Substitutions in a minibinder against the methyltransferase RsmD

The target was the 16S rRNA (guanine(966)-N(2))-methyltransferase RsmD from Eubacteriales.

Target sequence: MSGLRIIAGTSRGRRLKSPKGMSTRPTSDRVREALFNILSAQVPESSFLDLFSGTGAVAIEALSRGAARAVLVEKDRSSAAVIISNIKLCGLSECAEVLNLDAAKAIKLLGERKENFDLIFIDPPYKKGFEVPSLEKIQGNGLLNVGGIVVVESNKCDLPPERVGQLMVYRRERYGDTALTFYRHDI

Starting minibinder sequence: DKQREEDDEKFDMVMDVIDQIDMDLIPLSLFQSFVDKLFASPFSEAQKVVDEFMKIARAIEAAN

Backbone model:
Amino acid sequence: MSGLRIIAGTSRGRRLKSPKGMSTRPTSDRVREALFNILSAQVPESSFLDLFSGTGAVAIEALSRGAARAVLVEKDRSSAAVIISNIKLCGLSECAEVLNLDAAKAIKLLGERKENFDLIFIDPPYKKGFEVPSLEKIQGNGLLNVGGIVVVESNKCDLPPERVGQLMVYRRERYGDTALTFYRHDI
Amino acid sequence: DKQREEDDEKFDMVMDVIDQIDMDLIPLSLFQSFVDKLFASPFSEAQKVVDEFMKIARAIEAAN
Repeated sequence: MSGLRIIAGTSRGRRLKSPKGMSTRPTSDRVREALFNILSAQVPESSFLDLFSGTGAVAIEALSRGAARAVLVEKDRSSAAVIISNIKLCGLSECAEVLNLDAAKAIKLLGERKENFDLIFIDPPYKKGFEVPSLEKIQGNGLLNVGGIVVVESNKCDLPPERVGQLMVYRRERYGDTALTFYRHDI
Repeated sequence: DKQREEDDEKFDMVMDVIDQIDMDLIPLSLFQSFVDKLFASPFSEAQKVVDEFMKIARAIEAAN
């Protein structure tokens, strides 16, 4: 069985899988561990949104570490089925929702539902320009709770901007070729 | 423990199902129901649950 393992929490050690033949580049174990070390105080009892979920590893890690709920967005149907299966294996089905939609449609739907999140993770396909539009749509649809954090994973050579609307970078971290950029409201 | 080993085997069965069917044709809610039923069933019944779902999935594929 190939795939990622959950690092900490109630699902520690569980193996996650990708669909066979799919070339998906999930967040590495190193980056995921670092992310949740940084967010450790914010994760317990939080609401978590994963806009480009892939295998679900990031959101499942958040749930395993005590997040109250997560919404996982994935446009590819086979990948969404794998996410459902990974969530079930981890015993987390009661606190997770999978949306088989592209990110823009998911943001709109969640805004219409008046859903809010404490933590939002964005790891879009590289060099497709999804980072800034996603941040703009998150704000326009009111998805980020007061005091909430948006994290963008990107290539180190393609850092998202210091400011997008009301969101300001307060932290950047680099792990090899991967960068994590942390935004919060500038108020 | 034995429950974890059985859950890992059920998980492998689910991954094999995903690889065998055209997920674009299968309603995701139907797939979710299959996964829920499989994990709620005794392991001795797991293959029967898979076989029943595969029959439904093949019928949907044949209709499209």

Every structure and effect described here was computed by a predictive model rather than measured.

The first candidate combined D8Y, in the binder's first helix, with D24N, in the loop between its first two helices. Asp8 had formed a salt bridge with target Arg14, while Asp24 had only grazed target Arg77. Predicted binding went up, and both substitutions were carried forward. Tyr8 gave up the salt bridge but hydrogen-bonded to the backbone of target Arg15 and packed against target Leu89, and binder Met15 gained contact with target Val82. Asn24 remained marginal. The new contacts made tyrosine the likelier contributor, though this pair could not separate the two effects.

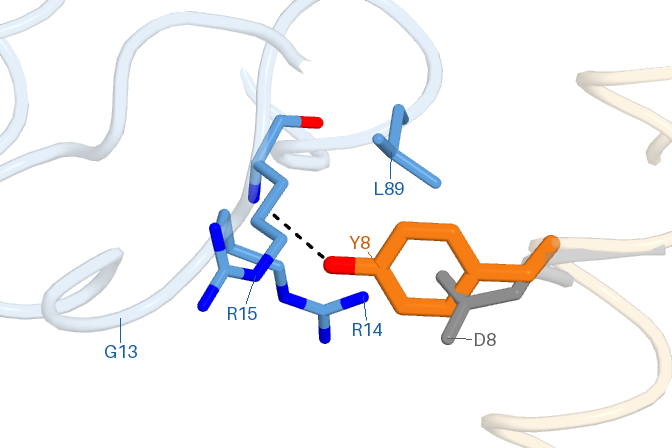
D8Y beside target Arg14, Arg15 and Leu89, with the old side chain in gray, the new one in orange and target residues in blue. These views use one predicted model apiece and draw its polar contacts as dashes; only those that persist from model to model count as bonds in the text.

The next candidate carried R4E, early in the first helix, where Arg4 had rested against target Arg14, putting two positive charges close together. Built from the best design so far, it was predicted to be the stronger binder, and Glu4 was kept. The glutamate hardly reached Arg14, and binder Met15 lost its contact with target Val82. The gain therefore probably came from relieving repulsion, which can help even without a new bond.

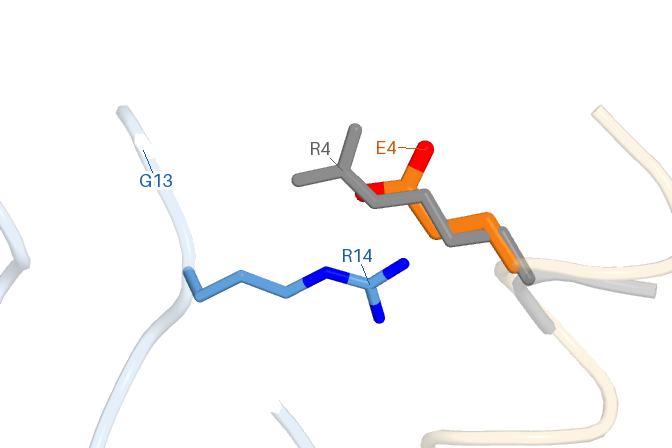
R4E with target Gly13 and Arg14.

Y8H replaced the tyrosine that bonded to the backbone of target Arg15 and packed against Arg15 and Leu89. Versus the best design so far, this candidate was expected to bind much more weakly. His8 kept only a faint contact with Leu89. Histidine is aromatic and can form hydrogen bonds, but it is shorter than tyrosine and apparently could not span the same distance.

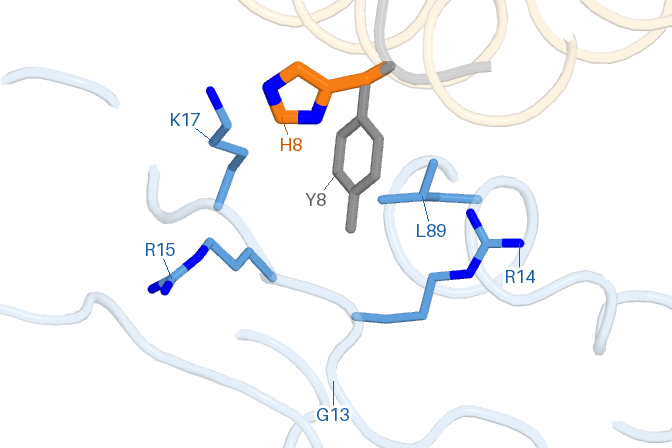
Y8H with target Arg14, Arg15, Lys17 and Leu89.

V35D put a negative charge in the binder's second helix, where Val35 had packed against target Lys88. Its effect was to reduce predicted binding sharply. Asp35 formed no salt bridge with the lysine, and instead touched and hydrogen-bonded to target Ser85. A lysine offers a greasy stalk as well as a charged tip, and valine seemed to suit the stalk. One hydrogen bond probably could not repay the lost packing and the cost of drawing a carboxylate out of water.

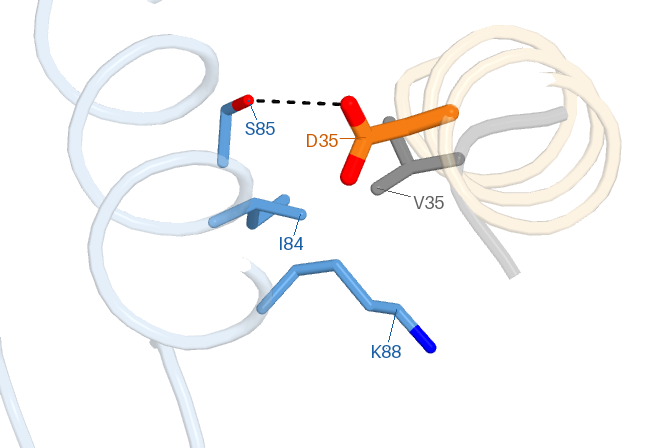
V35D with target Ile84, Ser85 and Lys88.

Another candidate paired I26W in the loop with D36Y in the second helix. Ile26 had hydrogen-bonded to target Arg77 through its own backbone, and Asp36 had formed a salt bridge with target Lys88. Predicted binding fell a long way. Trp26 preserved the backbone bond, while Tyr36 exchanged the salt bridge for packing on Lys88 and target Ser93. Binder Phe31 also lost contact with target Ile84. The missing charge pair was a plausible cause, but the bulky tryptophan could have contributed too.

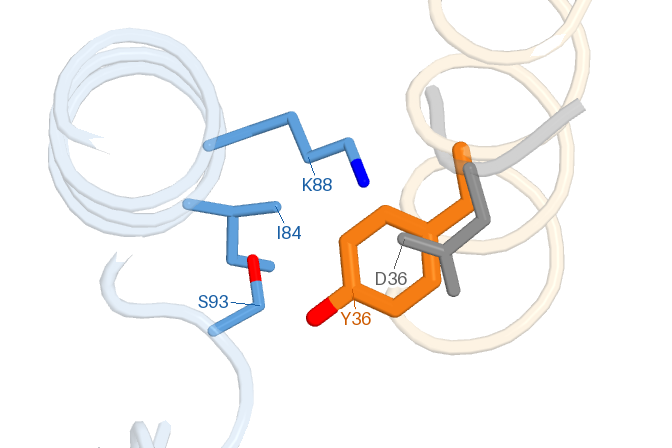
D36Y with target Ile84, Lys88 and Ser93.

Y8E and V14Q were made together in the first helix. Tyr8 had held target Arg15 and Leu89, whereas Val14 had just brushed target Ser85. Compared with the best design so far, the result was modelled as a far weaker binder. Neither new residue found a stable contact, and the binder shifted on the target. Glutamate gained nothing visible from the nearby arginines, which suggested that negative charge could not stand in for the ring, although V14Q may have shared the blame.

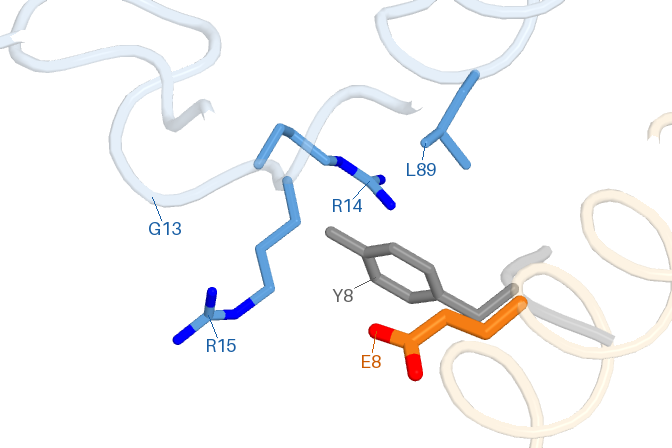
Y8E with target Arg14, Arg15 and Leu89.

The next candidate combined Y8F with D12P, also in the first helix. Tyr8 had supplied its bond to the target Arg15 backbone along with its packing, and Asp12 had been only lightly in touch with target Lys17 in this model. Against the best design so far, predicted binding was much weaker. Phe8 scarcely met target Leu89 and Pro12 had no lasting contact, though binder Glu4 gained a salt bridge to target Arg14. Phenylalanine lacks tyrosine's hydroxyl and proline tends to disrupt helices, so either could have been responsible.

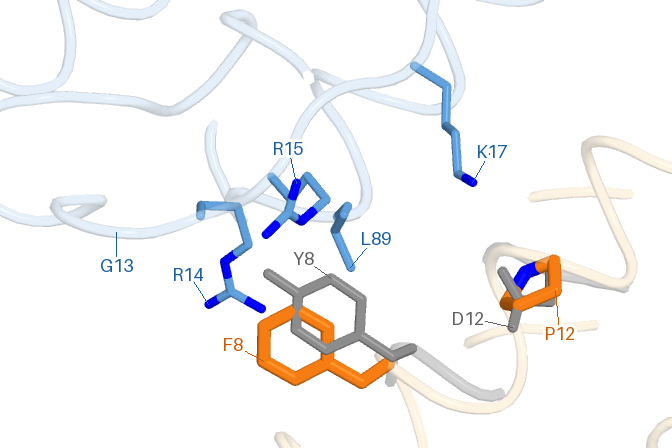
Y8F and D12P with target Arg14, Arg15, Lys17 and Leu89.

Y8F was then made alone, removing just the hydroxyl from the residue that contacted target Arg15 and Leu89. This substitution cut predicted binding heavily. Phe8 still packed against both residues, but the hydrogen bond to the Arg15 backbone was gone, as was a contact between binder Leu28 and target Ala81. Proline was thus not needed for a large loss, and the hydroxyl's bond appeared to be a major part of tyrosine's value.

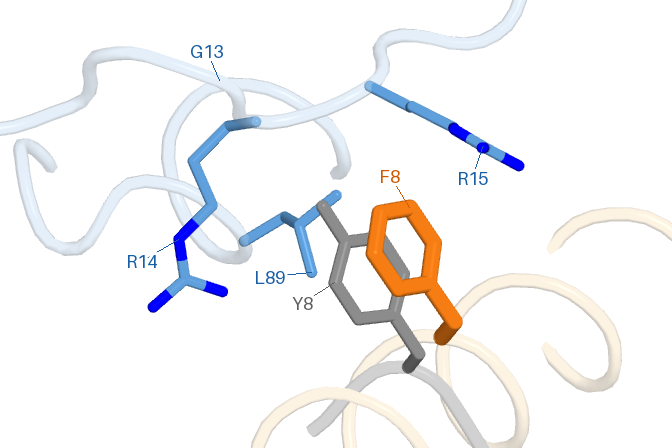
Y8F with target Arg14, Arg15 and Leu89.

F11H changed a first-helix residue that packed against target Lys17, Ser85, Asn86 and Leu89. Predicted binding rose, and His11 joined the best design so far. The histidine retained all of that packing and added hydrogen bonds to Ser85 and Asn86. Nearby, binder Val14 settled against Ser85 and binder Met15 against target Val82. This site was partly polar, so a ring with nitrogen atoms probably suited it by satisfying groups that phenylalanine could only cover.

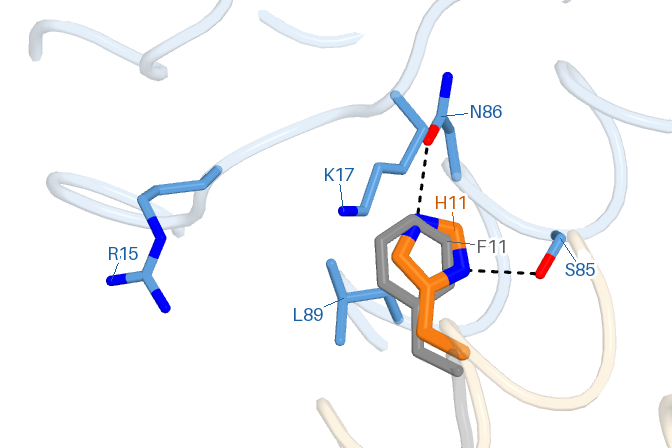
F11H with target Lys17, Ser85, Asn86 and Leu89.

I18A shortened a side chain farther along the first helix, where Ile18 had packed against target Ala81 and Val82. Made from the new best design, this candidate was predicted to bind far less tightly. Ala18 had no steady hold on the target, and binder Phe31 lost contact with target Ile84. With such small nonpolar residues on the target's helix, the binder probably had to supply the bulk that filled the space between them.

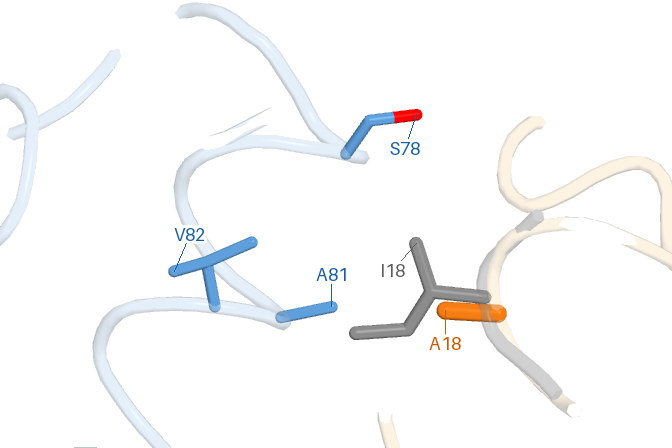
I18A with target Ser78, Ala81 and Val82.

L28D altered the beginning of the second helix, where Leu28 had packed against target Arg77 and Ile84. Versus the best design so far, it was expected to be the weaker binder. Asp28 formed a salt bridge with Arg77 but no longer touched Ile84, and binder Met23 lost contact with target Ala81. The charge pair apparently counted for less than the nonpolar packing it displaced.

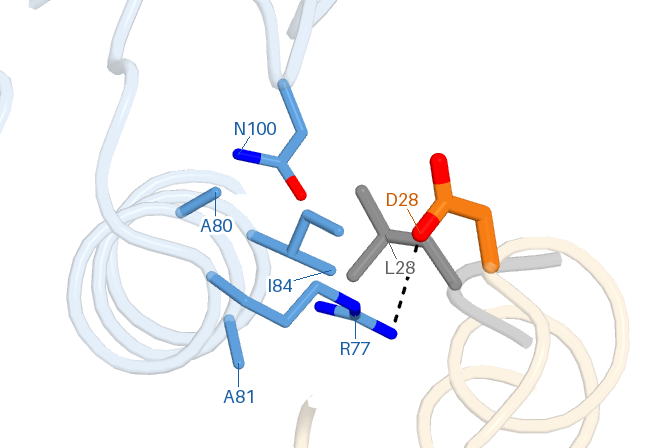
L28D with target Arg77, Ala81 and Ile84.

I26D introduced an aspartate in the loop, at the residue whose backbone hydrogen-bonded to target Arg77. The substitution lowered predicted binding greatly. Asp26 made a salt bridge with Arg77, but the backbone bond was no longer seen. Isoleucine may have helped hold the loop in a shape that presented its backbone to the arginine, although the contacts alone did not explain so large a loss.

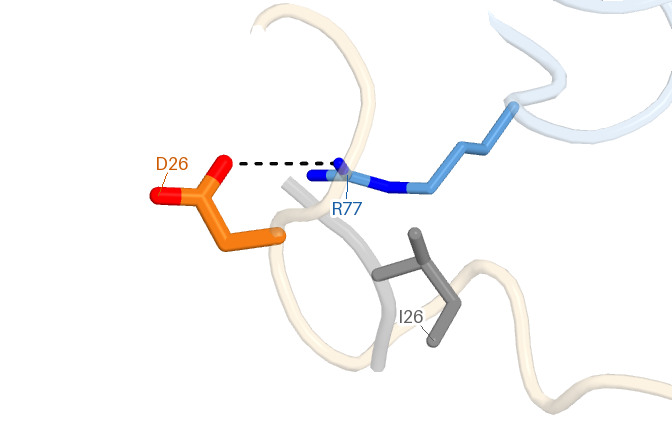
I26D with target Arg77.

F39L exchanged an aromatic side chain for a smaller aliphatic one in the second helix, where Phe39 had lain against target Lys88. Predicted binding dropped steeply. Leu39 still touched Lys88, binder Gln32 gained contacts with target Ile84 and Lys88, and binder Val14 lost its contact with target Ser85. These changes offered no clear explanation. One possibility was that a flat ring covered the lysine's stalk, or attracted its charge, better than leucine could.

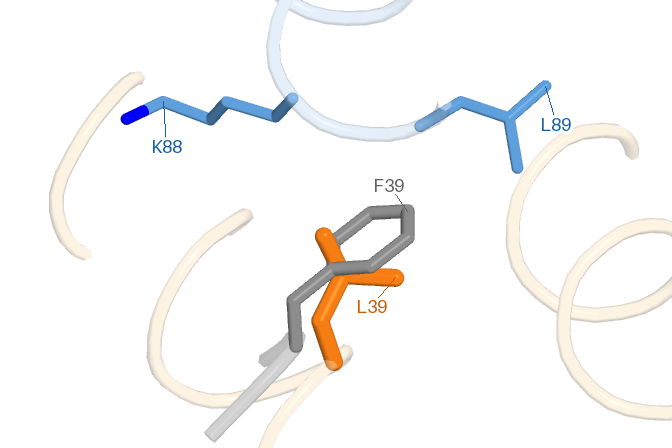
F39L with target Lys88 and Leu89.

L28S put a small polar residue in place of the leucine that packed on target Arg77 and Ile84. Derived from the best design so far, this candidate was modelled as the weaker binder. Ser28 only skimmed Arg77, and binder Met23 again lost contact with target Ala81. Since both a charged and a neutral replacement fared worse, the likely common cause was the loss of leucine's nonpolar bulk.

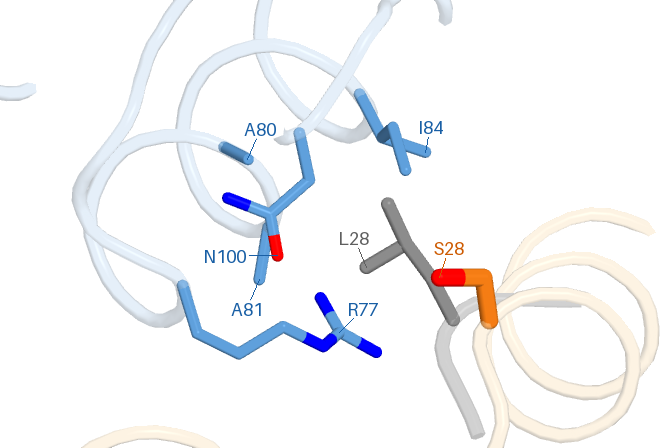
L28S with target Arg77, Ala81 and Ile84.

M15L and M23L were combined in the next candidate. Met15, in the first helix, had packed against target Lys17 and Val82. Met23, in the loop, had packed against target Arg77, Ser78 and Ala81 and bonded to Arg77 through its backbone. Relative to the best design so far, binding was predicted to be weaker. Both leucines kept the same partners, so the contacts did not account for the decline. Flexible, unbranched methionine may have fitted more closely at one or both sites.

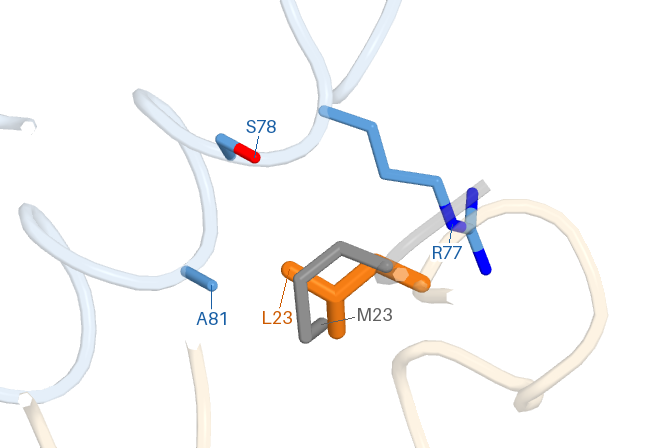
M23L with target Arg77, Ser78 and Ala81.

F31A and F39W shrank one side chain of the second helix and enlarged another. Phe31 had packed against target Ala81 and Ile84, and Phe39 against target Lys88. Together they reduced predicted binding by a wide margin. Trp39 kept Lys88, reached target Leu89 and hydrogen-bonded to target Ser85, while Ala31 touched only target Arg77. Binder Asn24 gained hydrogen bonds to target Asp76 and the Arg77 backbone, but binder Met23 lost its backbone bond and its Ala81 contact, and binder Ile18 lost target Val82. The packing seemed to have rearranged, though neither substitution could be singled out.

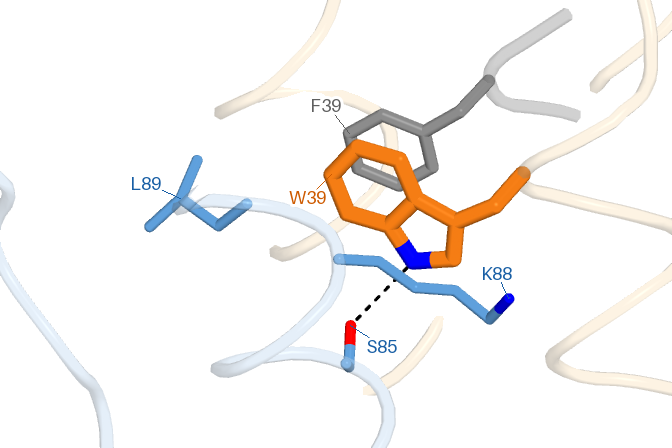
F39W with target Ser85, Lys88 and Leu89.

Q32M changed a second-helix residue that had been barely within reach of target Ile84. Predicted binding stayed about level, and Gln32 was retained. Met32 did pack against Ile84, but binder Leu28 and Phe31 already touched that residue, so further nonpolar contact there may have had little to add.

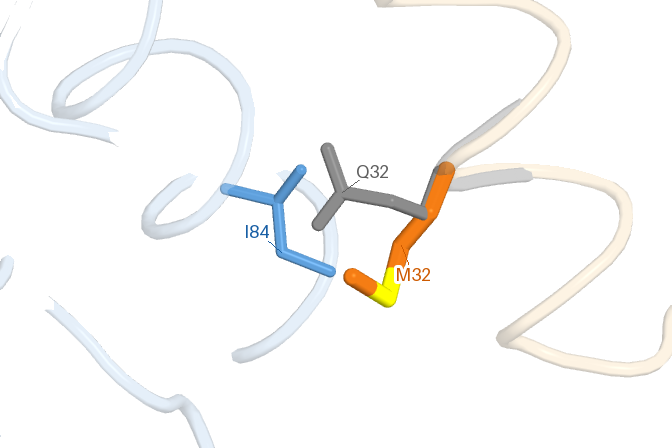
Q32M with target Ile84.

Y8W enlarged the ring at position 8, where Tyr8 now packed against target Arg14, Arg15 and Leu89 and bonded to the Arg15 backbone. Built from the best design so far, it was predicted to be the weaker binder. Trp8 packed against Arg15, Leu89 and target Lys17, and binder Phe39 also reached Leu89, but the hydrogen bond and the Arg14 contact were lost. The decline was milder than for histidine or phenylalanine in an earlier design, perhaps because the larger ring partly compensated for the missing bond.

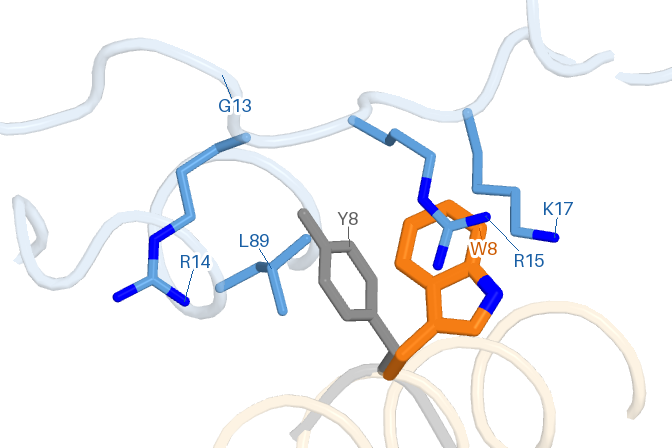
Y8W with target Arg14, Arg15, Lys17 and Leu89.

The best design overall carried R4E, D8Y, F11H and D24N. It was predicted to bind far better than the starting design, with a confidently modelled interface.

Final sequence: DKQEEEDYEKHDMVMDVIDQIDMNLIPLSLFQSFVDKLFASPFSEAQKVVDEFMKIARAIEAAN

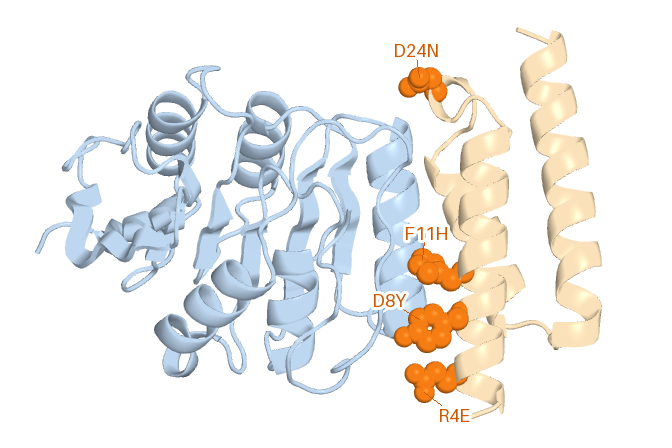
The whole final complex, with the target in pale blue, the binder in pale orange and side chains that differ from the start as orange spheres.

The predictions favored a binder that covered the target's helical face from Arg77 to Leu89 and reached the neighboring loop around Arg15. In the binder's first helix, they favored tyrosine at position 8 to bond to the Arg15 backbone, histidine at 11 to bond to Ser85 and Asn86, and glutamate over arginine at 4, near Arg14. Nonpolar bulk was preferred at Ile18 over target Ala81 and Val82, and at Leu28 beside target Arg77 and Ile84. Target Lys88 was best served by binder Val35 and Phe39, and isoleucine was preferred at 26, where the binder's backbone met Arg77. Binder Met15, Met23, Phe31 and Asp36 also looked worth keeping, though they were changed only in pairs.

The predictions argued against shrinking the packing residues, giving up tyrosine's hydroxyl, or replacing nonpolar side chains with acids simply because a lysine or arginine lay close by. Polar groups appeared most useful when they added a hydrogen bond while preserving the packing around it.